User: The target is a DUF4440 domain-containing protein from a Cyclobacteriaceae bacterium: MKRITYLMMLAAFAFSCVPEDKFDKATIEQEVRLMLNAYDDSVRTKGLEGEFDFLDNSDEFYWVPPGYKYAINFDSVASILRQTAPQLSYITNEWDTLRVQALSKNYASFSGVVKSVVVTSSNDTIRTKLSETGLAVKRKTGWKLLSGQTNVVR

The starting design is a 64-residue minibinder: QDDIELDEDEKEEYAELYIEAVEDEGLPFNLDSAKKILSDYMDLSPSETFFVWLTAQSILSRRQ

Structure prediction before any mutation:
Amino acid sequence: MKRITYLMMLAAFAFSCVPEDKFDKATIEQEVRLMLNAYDDSVRTKGLEGEFDFLDNSDEFYWVPPGYKYAINFDSVASILRQTAPQLSYITNEWDTLRVQALSKNYASFSGVVKSVVVTSSNDTIRTKLSETGLAVKRKTGWKLLSGQTNVVR
Amino acid sequence: QDDIELDEDEKEEYAELYIEAVEDEGLPFNLDSAKKILSDYMDLSPSETFFVWLTAQSILSRRQ
């Protein structure tokens, strides 16, 4: 009886510690793809401040922007976007490749290459490819970028 | 795609030179002064100038 009780408690504990959280991976991945496309559309129509609806404004947020060596928090990203936005007359970002992987109901990873075209207010055109990898989180208001890195592809 | 020939160390070196020049000349920290100093004076391409300017933002933000 004591051995059986001990073994059954261990088995019950093990099953409790490894629950399979079932979620529809295809649906989550489609939702995140739609959010990433909406992000690009918002930036194209509103400029860099179009990003604010798609960034997770939380203490968990961090990003490594192009030209940075370290991750910065939400307030720092927001400051950079506000400072840079009025100096650009046109920006488009388009995914050349995009991989999305659902991790749970509320988290997904993504990685891809973005074709970026930026025109400055002085009419310089900057055409680059950006490698972007990150995590997305689902909040009450929708999917948001939680953390990641953007780097120039050479 | 535009050519960006600067490595990370070179971008930081140009960014420090740009910050010093902006402070010495009393210029605003914006893409117009970046074009004047990095492109017109130091002969960087528009793409190199843009990404050096972003690196300069990083350096300035760390000083605060």

Where does it sit?

Model: Its third helix lies against the target's P66–Y70 loop, the helix bearing Q83 and T84, and strand residues I126, T128 and V152. Its N-terminal loop runs along target R127–K129. All structures and binding effects here are a model's predictions, presumably reasonable but not measured.

User: Call the running best design the template. What does F50M/Q57E do to it?

Model: In helix 3, binder F50 rests on target I126, and Q57 hydrogen-bonds to target Q83. The candidate is far inferior by the score. No reliable pose emerges, so neither the lost ring nor the added charge can be singled out.

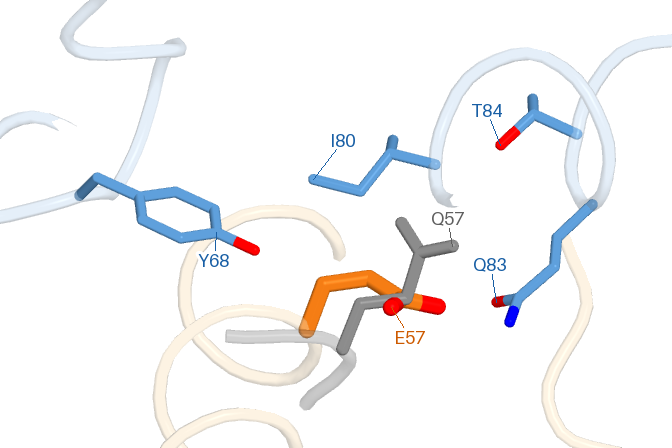
Q57E beside target Y68, I80, Q83 and T84, with the old side chain gray, the new one orange and target residues blue. The close-ups each come from a single predicted structure, whose polar contacts are dashed; only those that persist from model to model count as bonds in the text.

User: What about S47A?

Model: S47, in helix 3, grazes target I126 and R127. The score is essentially level, so the template stays. Alanine skims target I126 and T128, while binder L6 loses its backbone hydrogen bond to target R154.

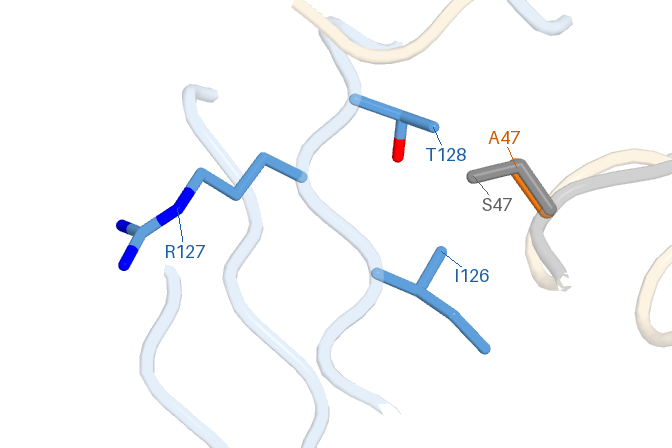
S47A near target I126, R127 and T128.

User: And T55V/S61L?

Model: On the same helix, T55 hydrogen-bonds to the backbone of target G67, and S61 has no steady partner. The pair outperforms in silico and becomes the template. V55 lies against target G67 and Y68, L61 reaches target S76, S79 and I80, and binder D9 gains a salt bridge to target K69. Broader nonpolar coverage probably helps, though either mutation could be responsible.

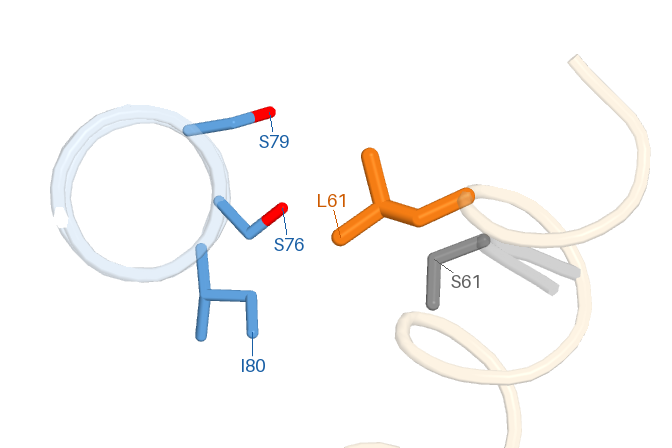
S61L with target S76, S79 and I80.

User: How does Q1D/S47I fare?

Model: The binder's terminal Q1 touches target K129 and hydrogen-bonds to its backbone, while S47 brushes target I126–T128. This candidate underperforms in silico. I47 presses on I126 and T128, but D1 disengages and binder D2 loses a hydrogen bond to R127's backbone. A loosened N-terminus may outweigh the added packing.

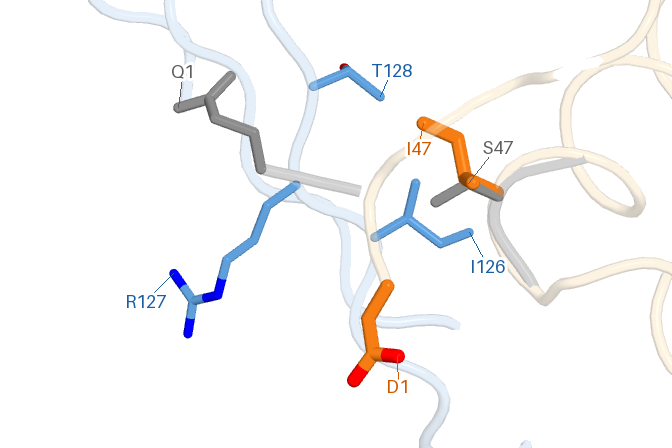
Q1D/S47I near target I126, R127 and T128, with the old binder laid onto the new pose.

User: What happens with F29V/F50L?

Model: Binder loop residue F29 contacts target Q83, and F50 contacts target I126. By the score, the result is inferior. L50 still reaches I126, but V29 has no steady partner, and hydrogen bonds to target Y68 and T84 disappear. Either smaller side chain may support the interface less well.

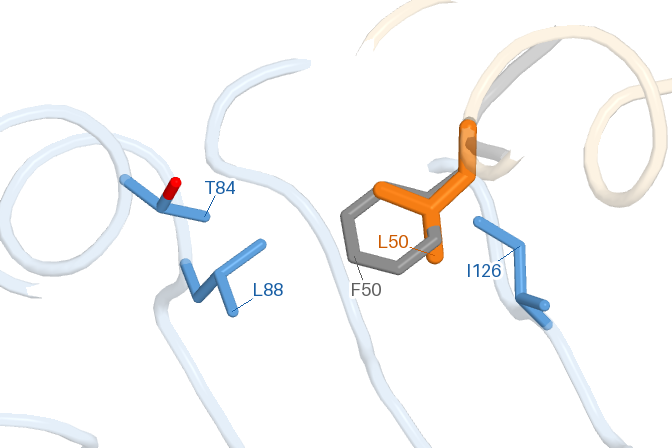
F50L among target T84, L88 and I126.

User: And E12D/F50G?

Model: E12, in helix 1, forms a salt bridge with target K69, and F50 sits on target I126. The candidate underperforms badly in silico and has no dependable pose. Glycine removes the ring and tends to destabilize helices, a plausible cause, though the shortened acid may contribute.

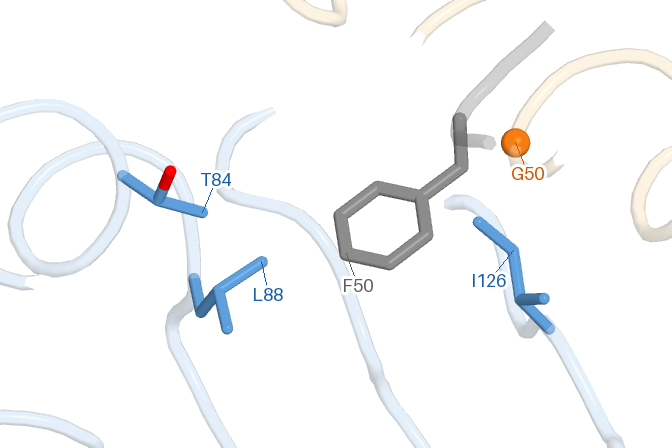
F50G with target T84, L88 and I126.

User: What about W53L/Q57F?

Model: Both face the target's helix: W53 touches its T84 and Q87, while Q57 touches its I80 and Q83 and hydrogen-bonds to T84. The pair is inferior by the score. F57 keeps the packing without that bond, and L53 loses steady contact, suggesting leucine is too short there.

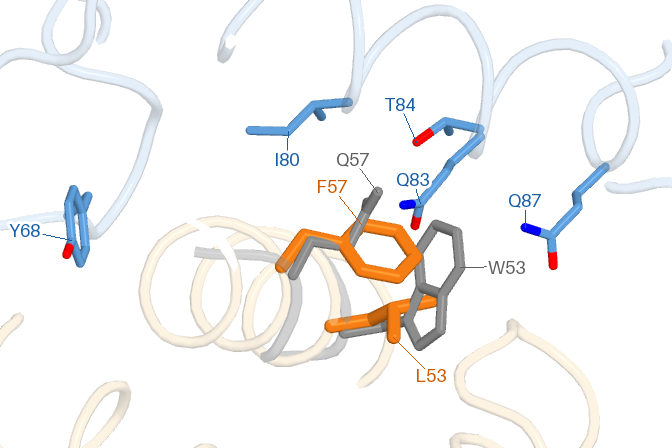
W53L/Q57F beside target Y68, I80, Q83, T84 and Q87.

User: How about L31A/F51A?

Model: L31, in helix 2, meets target Q87 and T120, with a backbone hydrogen bond to Q87. Binder F51 nestles among target P66, T128 and V152. In silico, this candidate underperforms by a wide margin. It cannot be placed with confidence, perhaps because two large hydrophobic side chains vanish together.

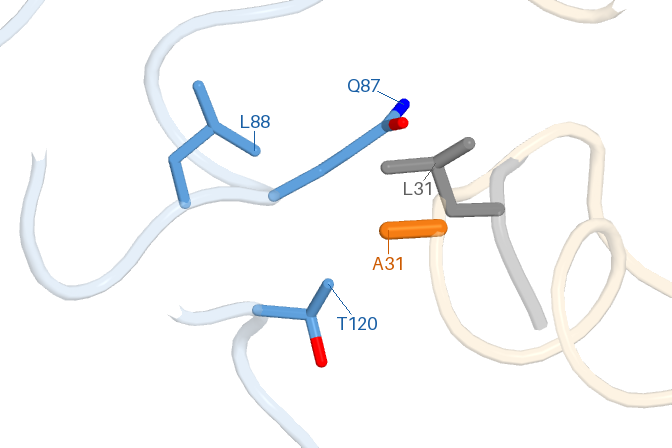
L31A near target Q87, L88 and T120.

User: What does S47E/S58N do?

Model: S47 lightly touches target I126–T128, while S58, further along helix 3, contacts target Y68 and hydrogen-bonds to Y70. The score is about even, and the template stands. E47 meets I126 and N58 keeps Y68, but the Y70 bond and binder D2's bonds to target R127 go. Gains and losses may cancel.

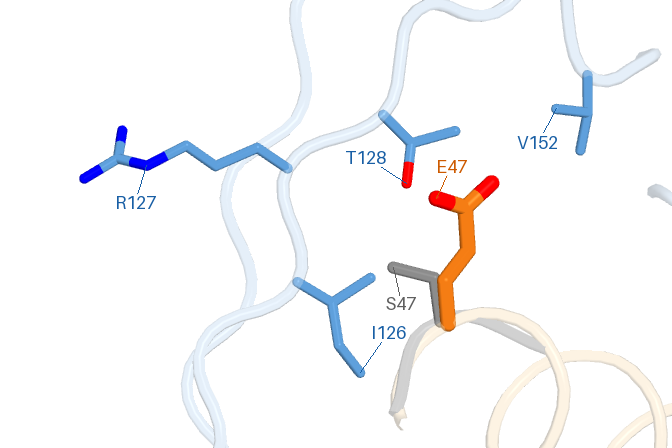
S47E with target I126, R127, T128 and V152.

User: And I4D/W53N?

Model: I4, in the N-terminal loop, leans on target V152 and makes a backbone hydrogen bond to R154. Binder W53 covers target T84 and Q87. This pair underperforms in silico. D4 only grazes its partners, N53 has none, and binder D2 lets go of target R127. Small polar residues seem poor substitutes at one or both sites.

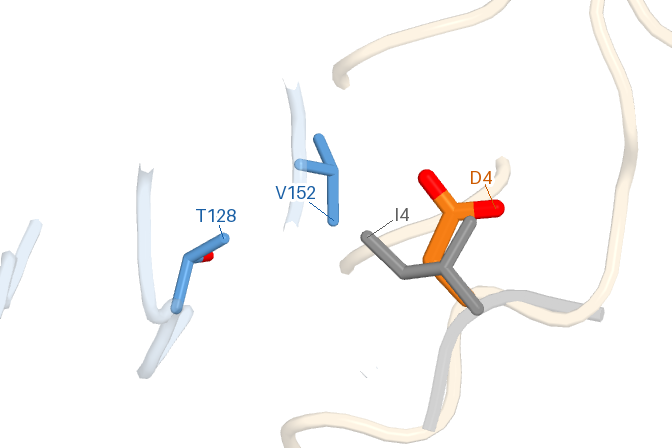
I4D beside target T128 and V152.

User: What does S47A do on the current template?

Model: S47 still just brushes target I126–T128. Here the mutation is superior by the score and is carried forward. Alanine itself hardly touches the target, but binder F50 gains target V118, F51 gains L130, and K11 gains G67. Small, helix-favoring alanine may let its neighbors settle closer. Its earlier neutral result suggests the benefit depends on T55V/S61L.

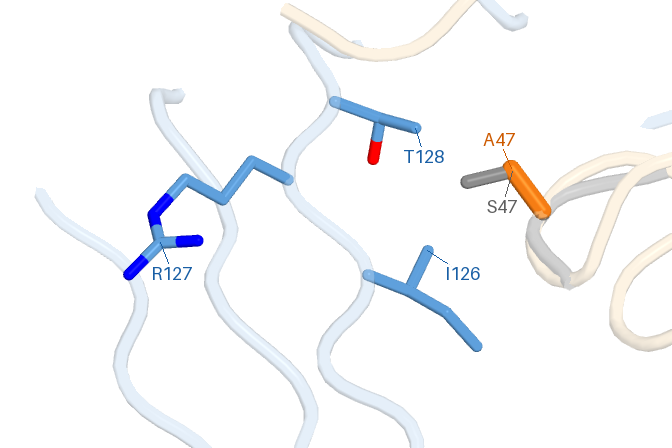
S47A beside target I126, R127 and T128.

User: How does K11F/Q57L fare?

Model: K11, in helix 1, touches target G67. Binder Q57 lies on target I80 and Q83 and hydrogen-bonds to T84. The candidate outperforms in silico, becoming the template. F11 and L57 keep those packing partners without Q57's bond, while target R154 gains a salt bridge from binder E8 and a backbone hydrogen bond from L6. Nonpolar side chains may suit these spots, but the credit cannot be divided.

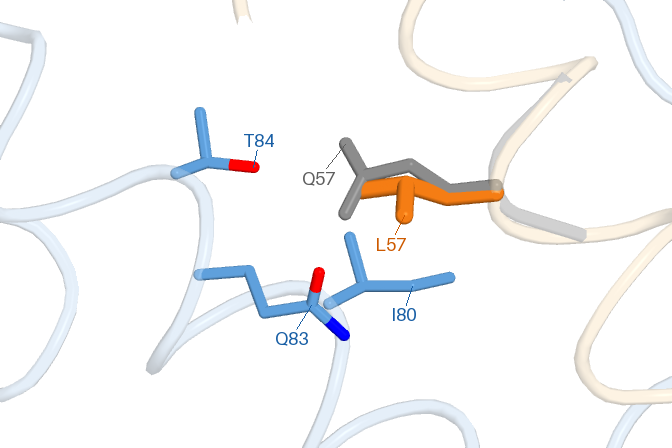
Q57L with target I80, Q83 and T84.

User: What about E5W/A47L?

Model: Binder loop residue E5 has no lasting contact, and A47 skims target I126 and T128. The score marks this candidate as inferior. W5 finds no partner, and L47 presses on both strand residues, while binder Q1 and D2 lose contacts with target K129 and R127. As with isoleucine, bulk at 47 may displace the N-terminal loop, although the glutamate candidate tolerates similar losses.

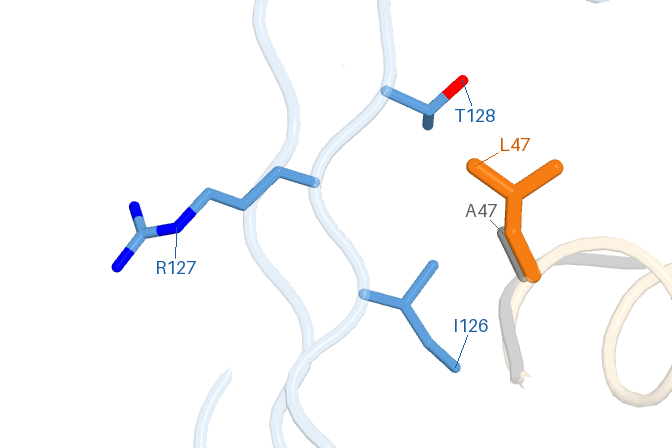
A47L near target I126, R127 and T128.

User: And E8Y/F51T?

Model: E8, in helix 1, touches target G67 and K69 and pairs with R154. Binder F51 fits among target P66, T128, L130 and V152. In silico, the combination underperforms. Y8 trades the salt bridge for hydrogen bonds to target N151 and the V152 backbone, while T51 scarcely reaches the target. Emptying F51's hydrophobic niche is the likelier cost, though it is not isolated.

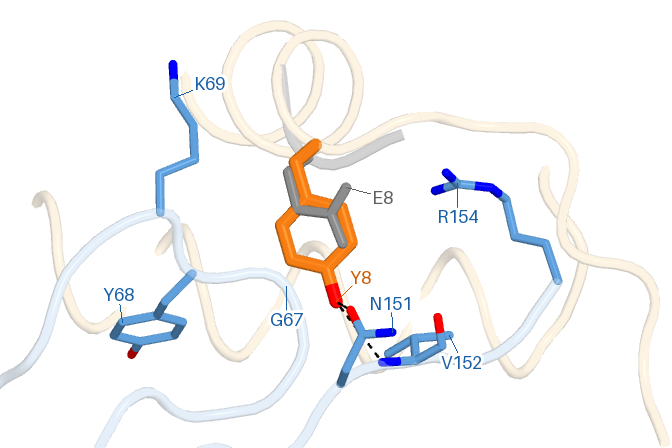
E8Y among target G67, Y68, K69, N151, V152 and R154.

User: What does F51Y do?

Model: F51 occupies that same niche beside target T128. The score is comparable, so phenylalanine stays. Tyrosine keeps the same partners and adds a hydrogen bond to T128, suggesting that the ring matters more than the hydroxyl.

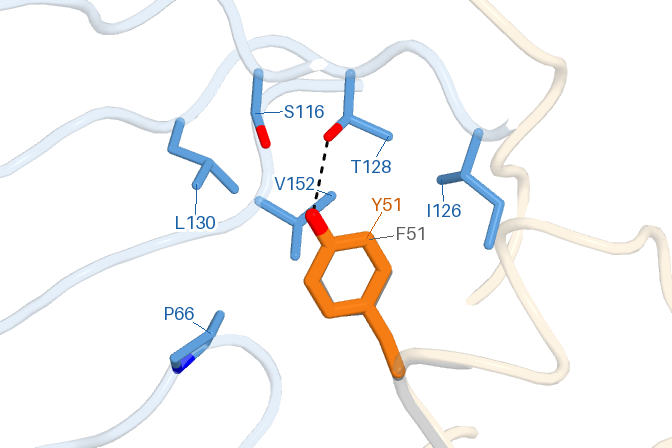
F51Y with target P66, S116, I126, T128, L130 and V152.

User: How about I4V?

Model: I4 rests against target T128 and V152. The candidate roughly ties in silico and is not adopted. Valine retains only V152, which may be the more useful contact.

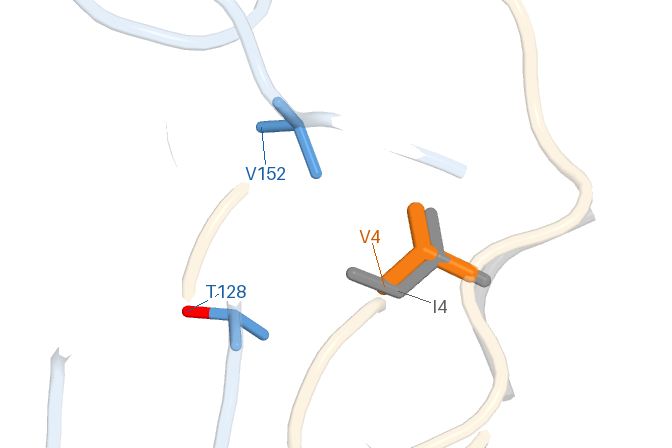
I4V beside target T128 and V152.

User: And Y41I/W53Y?

Model: Y41, in helix 2, has no steady target partner, and W53 now hydrogen-bonds to target T84. The score hardly moves, leaving the template unchanged. I41 stays off the interface, and Y53 bonds to target Q87 instead. Another aromatic hydrogen-bond donor can apparently serve here.

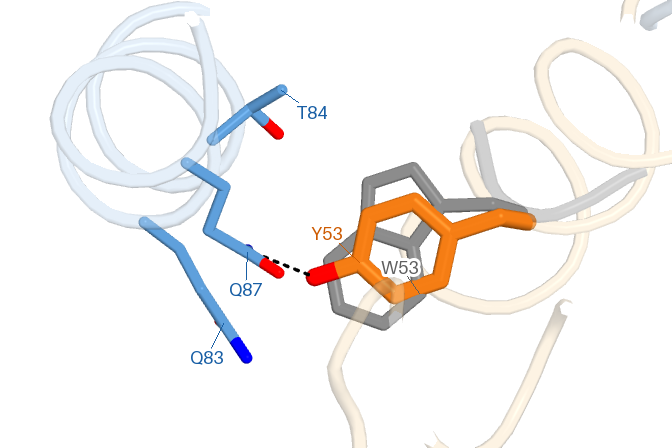
W53Y near target Q83, T84 and Q87.

User: What happens with L17I?

Model: L17, in helix 1, makes no persistent target contact. The candidate performs on a par in silico and is not kept. Isoleucine makes none either, as expected of a conservative swap away from the interface.

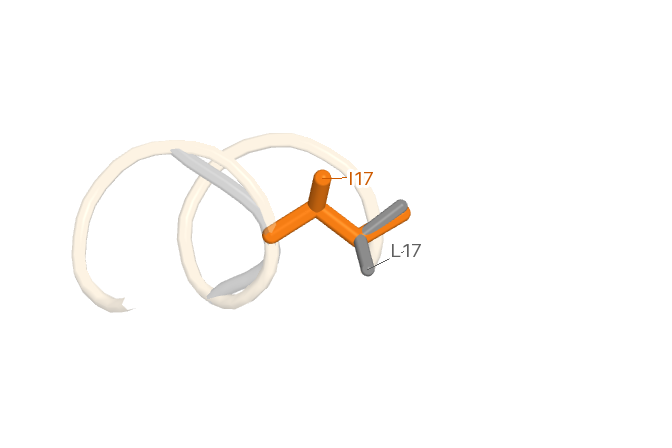
L17I, with no target residue close enough to draw.

User: Which design is best overall?

Model: The one carrying K11F/S47A/T55V/Q57L/S61L is far superior to the start by the score, with a confidently predicted interface: QDDIELDEDEFEEYAELYIEAVEDEGLPFNLDSAKKILSDYMDLSPAETFFVWLVALSILLRRQ

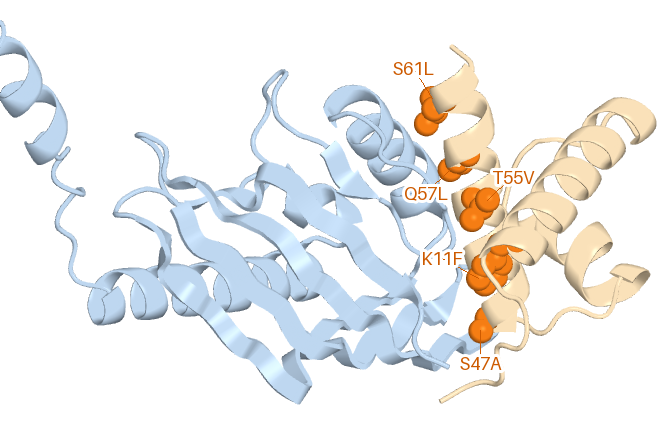
The final complex, with the target pale blue, the binder pale orange and side chains that differ from the start as orange spheres.

User: What does this target want from a binder?

Model: The predictions favor a largely hydrophobic face on helix 3. Binder F50 covers target T84, V118 and I126, while phenylalanine or tyrosine at 51 fills the niche of target P66, T128, L130 and V152. Around them, the favored pattern has tryptophan or tyrosine at 53, valine at 55 against target G67 and Y68, leucines at 57 and 61 over target I80, and a small alanine at 47.

At the edges, the modelled binder pairs D2 with target R127's backbone and sets isoleucine or valine at 4 against target V152. Its F11 touches target G67, its acidic E8, D9 and E12 complement target R154 and K69, and its K35 pairs with target D124.

The predictions disfavor losing the rings at binder positions 50, 51 or 53, placing bulky hydrophobic residues at 47, or putting aspartate at 1 or 4. These warnings all come from paired mutations, so each individual position's share remains an inference.